# Antibody substitutions at a mixed polar and nonpolar site on SepF

A binder to this site on the cell division protein SepF faces two kinds of chemistry. An arginine and an aspartate project from one helix and need polar partners to replace the water they lose on burial, while nearby alanine, leucine and phenylalanine side chains offer a nonpolar surface. The binder here is an antibody Fv. All structures and binding effects described, however plausible, are computed predictions rather than measurements.

Target sequence: MGLFKRKAKKKLEFTEYANYKGKDAKKRASLLTSFDRMEYMIVTDNSQETLFKICDTILAGKAVLANFDKLDARDANDMLAFISGVVYAKHGEVYKLDQKLFLFGRKEEYEDGSLYQYVEDTK

Starting Fv: VH: EVQLVQSGAEVKKPGASVKVSCKASGYDFEDYVIHWVRQAPGQGLEWIGYILLILDEATYARKFQGRVTMTADTSTSTVYMELSSLRSEDTAVYYCARSYFASSYPADYWGQGTLVTVSS VL: DVQVTQSPSSLSASVGDRVTITCRSSQSLLYKFGKYLLSWYLHKPGKAPQLLIYEASNRASGVPDRFSGSGSGTDFTLTISSLQPEDFATYYCQQSAEPPYTFGQGTKVEIK

Backbone model:
């Protein structure tokens, strides 16, 4: 059982409400899915401040899509290790979407199915 | 049970290339880093480089830059190290070793070694 | 590159002796979270290296407690409190604070 996933294991059985909301989301700001609340971050350094910002965002209930392209392999790996530990503690999941692009979310952020749909759509 | 099984011994001529394989089993392959280390006759251990499997990215010691390539095949849980432009001083036993992907963890399991002999 | 230098290059000892090997690096091996990334390995001819100590002082799983590591900064020590017949081998330190992850030149422990 690995820490990183590439394919969503759940069927795309998220509610029709979430699916319809995706199609109609342009008129709905007050009914946000986990995907709508997701924060995209370009990670530019390996500082503790940057690390804490990412982790605090996850703990505040926003999935994070982190782009590590600007970090060398060791710095990216160190960030991954720490953030994955935080996600693990919250029974969440980590998805690798590209070589240095990772989705982090707590268990709760995956419950509406919108993040699973996003993972499938980026294949 | 964790195992790293390497390909068999090789005899090469100067100027040739060699590709050594390291097949992993018994653990979650992408959660680990694979290092390559060699020992020439009468010499100590020498770190060649590693491949971060989750990132599919290798880092090489400067001495080997331009001559070494490390790749992985996730479908077979196998890592390869190719060393080109071989010289007699590349004669050595080559080891693969794993470490957990977090940088504070050491190489805890090693392959059996592959003897590469470079002779004219 | 970070250089690590072992001392001595070889030693002769008897079963039951206390053995001390030192490793000195050209720069501090301090890494994140207060850890010194220095490991010790045992190596016998025809066998793969075996991890003994990681993070300067932590024994690897299954390693007897006669092996201990200590040190900080640039100076590190491996101690074997009571040498056993199976401990005659070559010992290597390795730094992993900064690539390339260099090894010391080795210390051969021989039977007296």
């Amino acid at each position: 059982m690995g820490l990183f996933k590439r394919k969503a294991k759940k069927k795309l059985e998220f509610t029709e409400y979430a699916n319809y909301k995706g199609k109609d989301a342009k008129k709905r700001a007050s009914l946000l899915t986990s995907f709508d609340r997701m924060e995209y971050m370009i990670v530019t350094d390996n500082s503790q401040e940057t690390l804490f910002k990412i982790c605090d965002t996850i703990l505040a209930g926003k999935a994070v899509l982190a782009n590590f392209d600007k970090l060398d392999a060791r710095d990216a790996n160190d960030m991954l290790a720490f953030i994955s530990g935080v996600v693990y503690a919250k029974h969440g999941e980590v998805y690798k979407l590209d070589q240095k692009l990772f989705l982090f979310g707590r268990k709760e952020e995956y419950e509406d199915g919108s993040l699973y749909q996003y993972v499938e759509d980026t294949k | 049970e964790v195992q790293l099984v390497q390909s068999g011994a090789e005899v090469k001529k100067p100027g040739a290339s060699v590709k050594v394989s390291c097949k992993a089993s018994g653990y979650d392959f992408e959660d680990y880093v694979i290092h390559w280390v060699r020992q020439a006759p009468g010499q100590g251990l020498e770190w060649i480089g590693y491949i971060l499997l989750i990132l599919d990215e290798a880092t090489y010691a400067r001495k080997f830059q331009g001559r070494v390539t490390m790749t992985a095949d996730t479908s077979t849980s196998t890592v390869y190290m190719e060393l080109s432009s071989l010289r007699s001083e590349d004669t050595a036993v080559y080891y693969c070793a794993r470490s957990y992907f977090a940088s504070s963890y050491p190489a805890d399991y090693w392959g059996q070694g592959t003897l590469v002999t470079v002779s004219s | 590159d970070v250089q690590v230098t072992q001392s001595p290059s070889s030693l002769s000892a008897s079963v039951g002796d206390r053995v001390t090997i030192t490793c000195r690096s050209s720069q501090s091996l301090l890494y994140k979270f207060g850890k010194y990334l220095l490991s010790w390995y045992l190596h016998k001819p025809g066998k793969a290296p075996q991890l003994l100590i990681y993070e300067a002082s932590n024994r690897a799983s299954g390693v007897p407690d006669r092996f201990s590591g200590s040190g900080s900064g640039t100076d590190f020590t491996l101690t074997i409190s009571s040498l056993q017949p199976e401990d005659f081998a070559t010992y290597y330190c390795q730094q992993s604070a900064e690539p390339p992850y260099t090894f010391g030149q080795g210390t051969k422990v021989e039977i007296k």

Numbering runs sequentially along each chain. The prefixes H: and L: mark the binder's heavy and light chains, and unprefixed residues belong to SepF. Each variant is made from, and compared with, the running best, initially the starting Fv.

## The helical face of the target

The variant H:A102L/L:Y31A has lower predicted affinity. Originally H:Ala102 grazes Asn77 and Ala81, while L:Tyr31 rests against Arg74 and Asp78 and hydrogen-bonds to both. The variant cannot be placed reliably on the target; crowding by leucine, loss of the tyrosine, or both could be responsible.

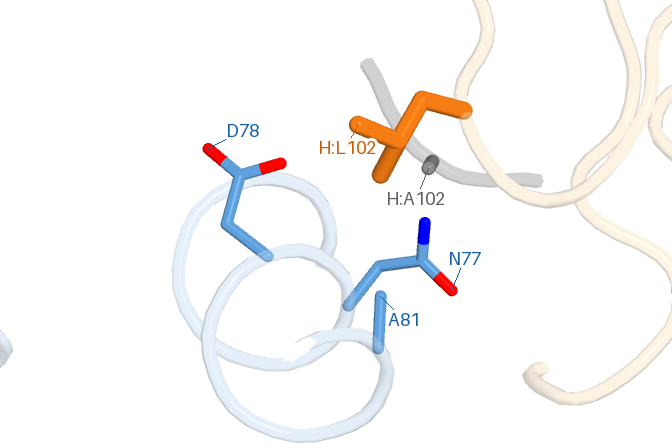
H:A102L beside Asn77, Asp78 and Ala81, with the old side chain gray, the new one orange and target residues blue. Throughout, dashed lines are the polar contacts of just the one model drawn; some don't hold up in repeat predictions, and the text doesn't count them.

With H:L52W, predicted affinity is about the same. Tryptophan keeps the leucine's contacts with Ala73 and Asn77 and also reaches Arg74, while H:Ser103 gains a backbone hydrogen bond to Asp78. The larger ring appears to fit without adding benefit.

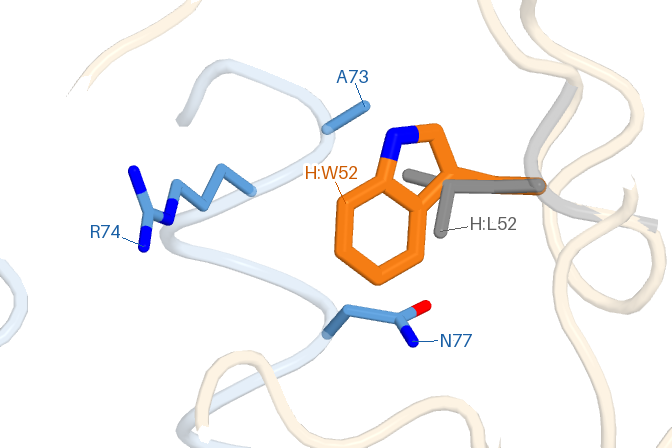
H:L52W with Ala73, Arg74 and Asn77.

For L:P99L/L:Y101F, predicted affinity is higher, and this variant becomes the running best. L:Leu99 packs against Arg74, which the proline only brushes, and L:Phe101 keeps the tyrosine's packing there but loses its hydrogen bond. H:Ser103 again gains a backbone bond to Asp78. Nonpolar cover may suit the arginine's long side chain, although neither substitution can be credited alone.

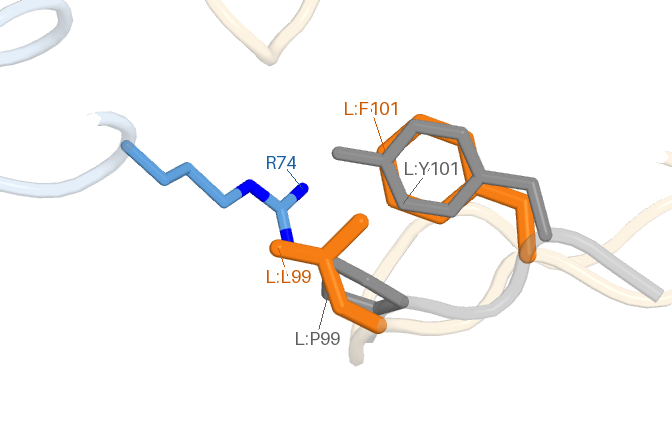
L:P99L/L:Y101F around Arg74.

## The target's amino terminus and helix flanks

The pair H:E30Q/H:F101E leaves predicted affinity essentially unchanged. Glutamine gives up a salt bridge to Arg6. H:Glu101 still touches Ala81, but loses the phenylalanine's contacts with Leu3, Phe4 and Asn77 and brings a like charge near Asp78. New contacts, from H:Asp31 to Phe4 and H:Tyr100 to Ala81, may compensate, but with the salt bridge from H:Glu57 to Lys100 also gone, the tolerance is hard to explain.

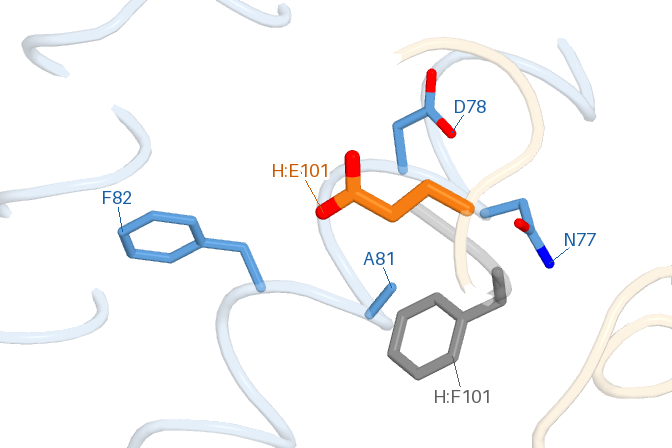
H:F101E near Asn77, Asp78, Ala81 and Phe82, with the old binder superposed on the new pose.

L:K32T makes little difference to predicted affinity. The lysine only skims Asn46 and Asp78, so threonine, which has no persistent target contact, probably forfeits little.

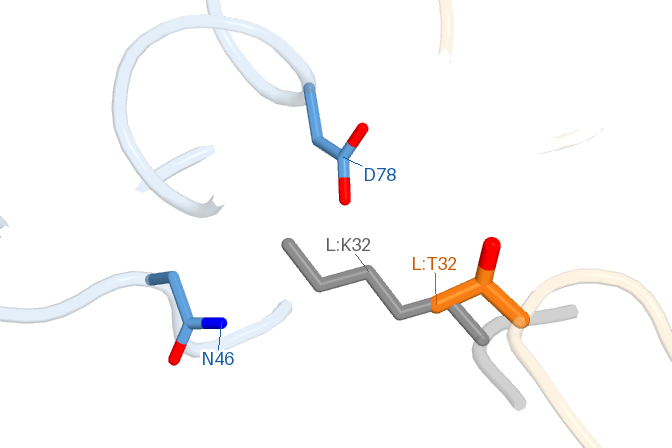
L:K32T with Asn46 and Asp78.

After H:D31H, predicted affinity stays level. Histidine loses the aspartate's packing against Gly2 and Leu3 and its hydrogen bond to the Leu3 backbone. H:Asp28 also releases Met1 and Gly2, and H:Phe101 releases Phe4, suggesting that the target's amino terminus contributes only modestly.

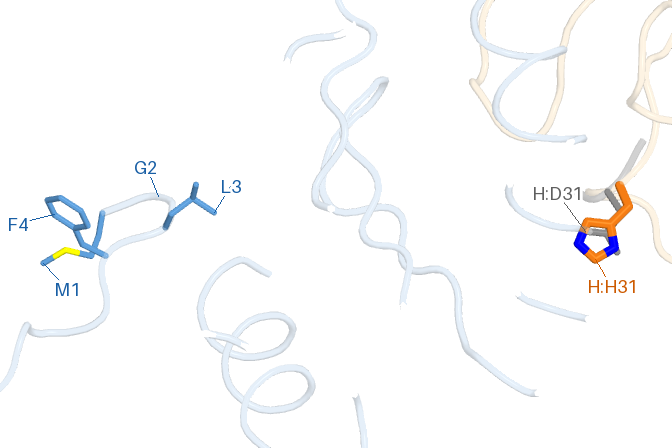
H:D31H beside Met1, Gly2, Leu3 and Phe4.

The variant L:L99T roughly matches the running best in predicted affinity. Threonine scarcely reaches Arg74, and H:Ser103 loses its hydrogen bonds to Arg74 and Asp78, while H:Tyr105 gains contacts with Arg74 and Asn77. The leucine's packing thus seems replaceable, though leucine stays in the running best.

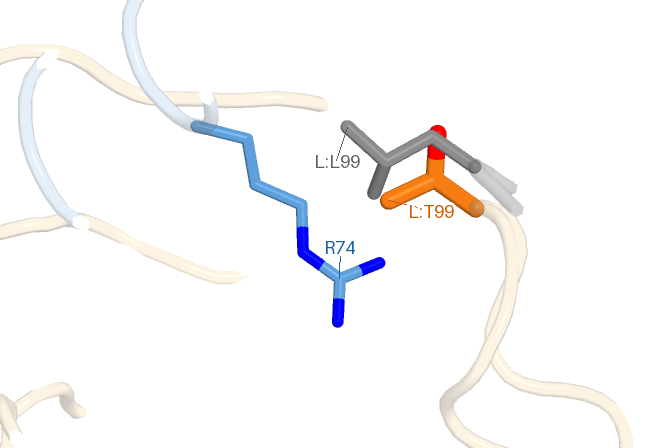
L:L99T next to Arg74.

## The loops around target Asp78 and Phe82

With L:Y31N/L:E98Q, predicted affinity is much lower, and no dependable binding arrangement emerges. L:Tyr31 covers Arg74 and Asp78 and hydrogen-bonds to the aspartate, whereas L:Glu98 hardly meets Arg74. Asparagine lacks the ring's reach and surface. Both variants that remove this tyrosine fare worse, which implicates it, but each carries a second substitution.

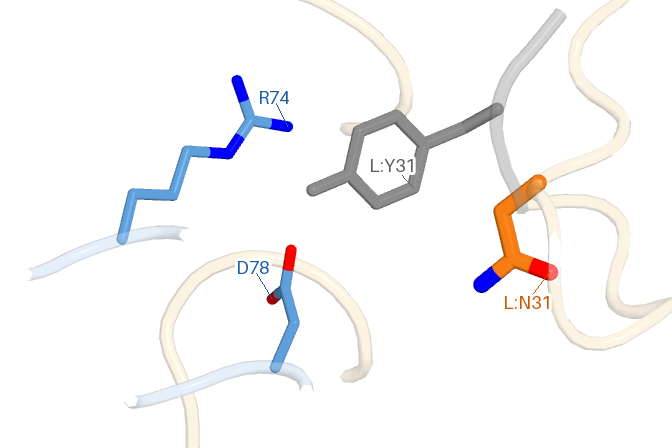
L:Y31N with Arg74 and Asp78.

L:F33M brings no appreciable change in predicted affinity. The phenylalanine lies against Phe82, while methionine finds no stable partner, so this aromatic pairing appears dispensable.

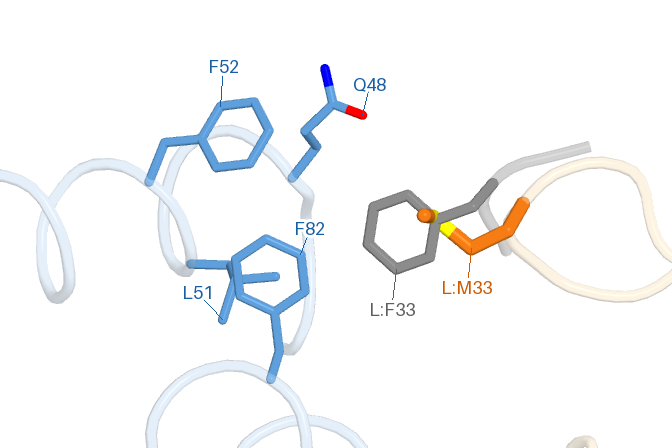
L:F33M near Gln48, Leu51, Phe52 and Phe82.

The combination H:Y50R/H:S103T gives far lower predicted affinity. In the running best, H:Tyr50 sits at the edge of Arg74, and H:Ser103 hydrogen-bonds to Arg74 and Asp78. An arginine so near Arg74 could repel it, but the variant has no trustworthy pose in which to check this.

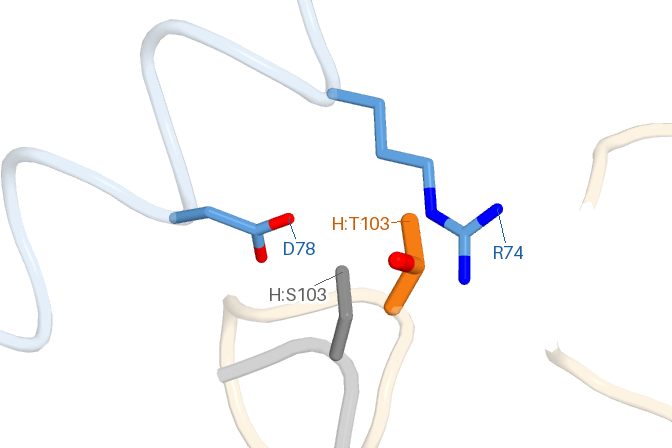
H:S103T beside Arg74 and Asp78, with the variant superposed on the earlier design's pose.

For L:K32N, predicted affinity hardly moves. Asparagine retains a glancing contact with Asp78 and loses the one with Asn46. Together with threonine at this position, it suggests that the lysine's charge is unnecessary.

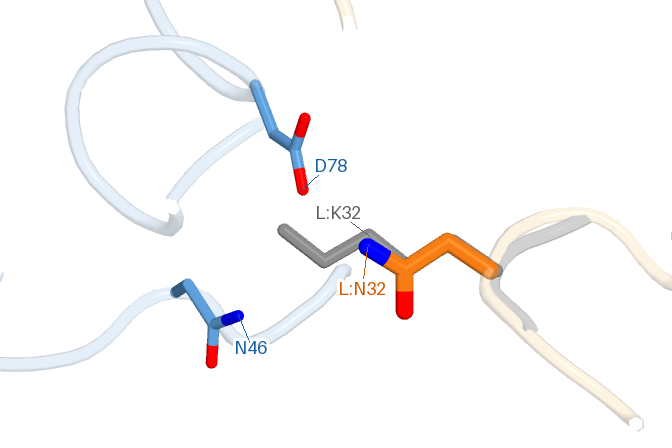
L:K32N with Asn46 and Asp78.

On its own, H:S103T yields higher predicted affinity and is carried forward. Threonine preserves the serine's hydrogen bonds to Arg74 and Asp78 and now packs against both, plausibly because its extra methyl group fills space beside the hydroxyl. Elsewhere, H:Leu55 gains contact with Ala76 and H:Phe101 stops packing against Asn77. This result points to H:Y50R as the likely liability in the earlier pair.

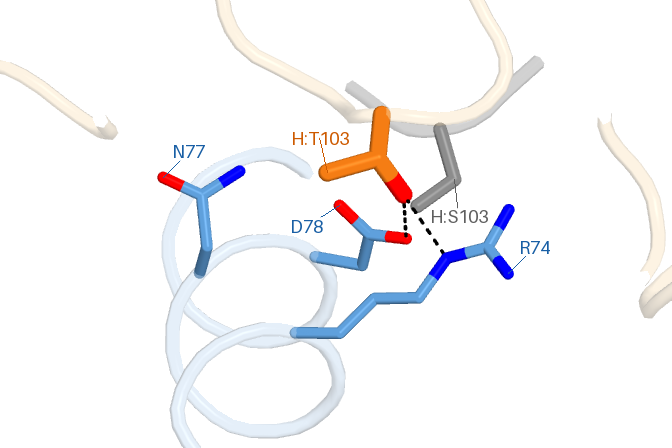
H:S103T with Arg74, Asn77 and Asp78.

## The surface around target Asn77 and Arg74

With H:F101W/H:T103S, predicted affinity remains about the same. Tryptophan keeps the Ala81 contact and the backbone bond to Asn77, and exchanges Leu3 for Phe4 and Leu80. Serine loses the threonine's hold on Arg74 and Asp78, while L:Lys32 gains a salt bridge to Asp78. Gains and losses may cancel, and the running best keeps H:Phe101 and H:Thr103.

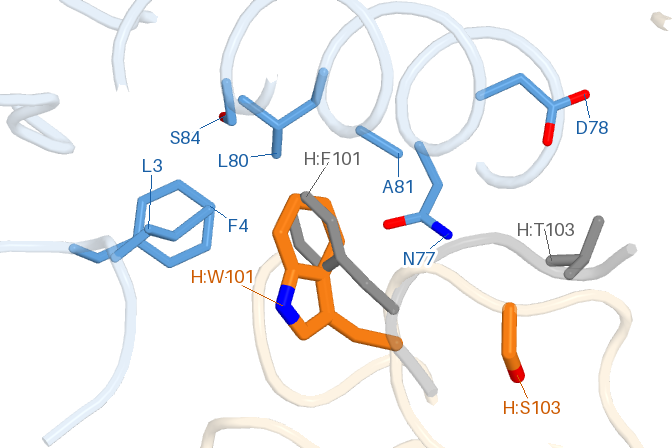
H:F101W/H:T103S among Leu3, Phe4, Asn77, Asp78, Leu80, Ala81 and Ser84.

The substitution H:V33I results in higher predicted affinity and joins the running best. Valine makes no lasting target contact, and isoleucine only just reaches Asn77. So slight a contact does not explain the gain, though the added carbon might help seat neighbouring loops.

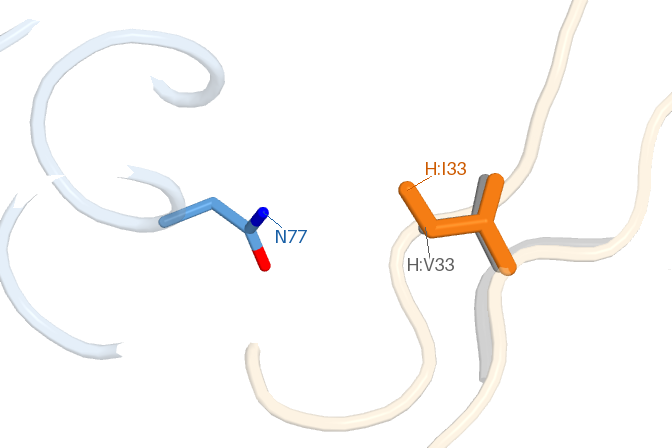
H:V33I beside Asn77.

For H:A102R/L:L99K, predicted affinity is much lower, and the bound arrangement is uncertain. H:Ala102 lightly touches Asn77, Asp78 and Ala81, where arginine, like leucine earlier, may be too large. Lysine also puts a positive charge where L:Leu99 meets Arg74. The two effects cannot be separated.

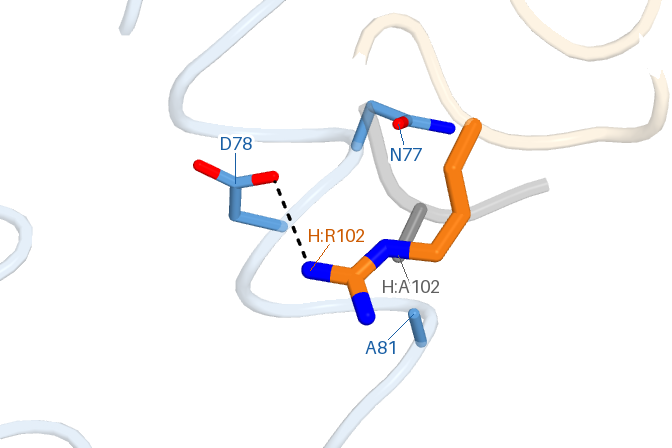
H:A102R with Asn77, Asp78 and Ala81.

L:S96G leaves predicted affinity close to that of the running best and is not retained. The hydrogen bond to Arg74 comes from the backbone and survives in glycine, which probably explains the tolerance.

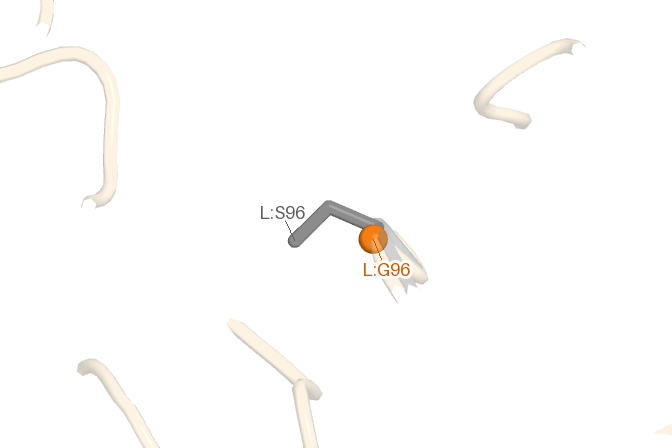
L:S96G, with no target residue near enough to be drawn.

## The interface as a whole

The best design overall carries H:V33I/H:S103T/L:P99L/L:Y101F. Its predicted affinity is much higher than that of the starting Fv, and its interface is modelled with confidence.

Final Fv: VH: EVQLVQSGAEVKKPGASVKVSCKASGYDFEDYIIHWVRQAPGQGLEWIGYILLILDEATYARKFQGRVTMTADTSTSTVYMELSSLRSEDTAVYYCARSYFATSYPADYWGQGTLVTVSS VL: DVQVTQSPSSLSASVGDRVTITCRSSQSLLYKFGKYLLSWYLHKPGKAPQLLIYEASNRASGVPDRFSGSGSGTDFTLTISSLQPEDFATYYCQQSAELPFTFGQGTKVEIK

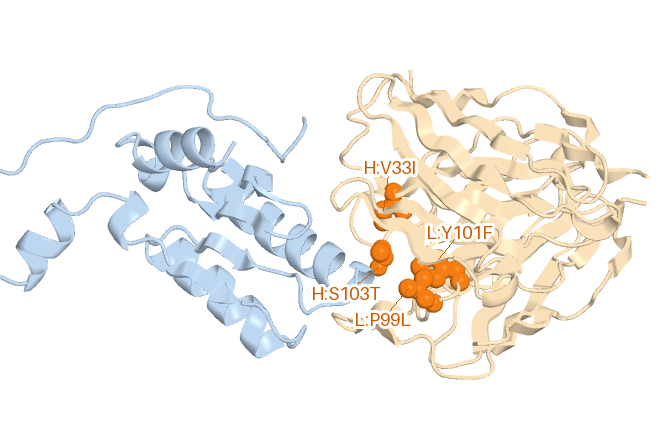
The final complex, with SepF pale blue, the binder pale orange and side chains that differ from the start as orange spheres.

The predictions favor a binder that surrounds Arg74 and Asp78 with both hydrogen bonds and close packing. H:Thr103 supplies a hydroxyl and a methyl group, and L:Tyr31 a hydroxyl on a ring. Uncharged L:Leu99 and L:Phe101 cover the arginine, while the backbones of L:Ser96 and L:Ala97 bond to it. Near Asn77, H:Ile33 is preferred to valine.

Nonpolar side chains at H:Leu52, H:Ile54, H:Leu55 and H:Phe101 cover the adjoining hydrophobic surface, although H:Ile54 and H:Leu55 are untested and the other two tolerate replacement. The rim, at H:Asp31, L:Lys32 and L:Phe33, is also permissive. On the less direct evidence of paired substitutions, the predictions favor retaining L:Tyr31, keeping H:Ala102 small and avoiding new positive charge beside Arg74.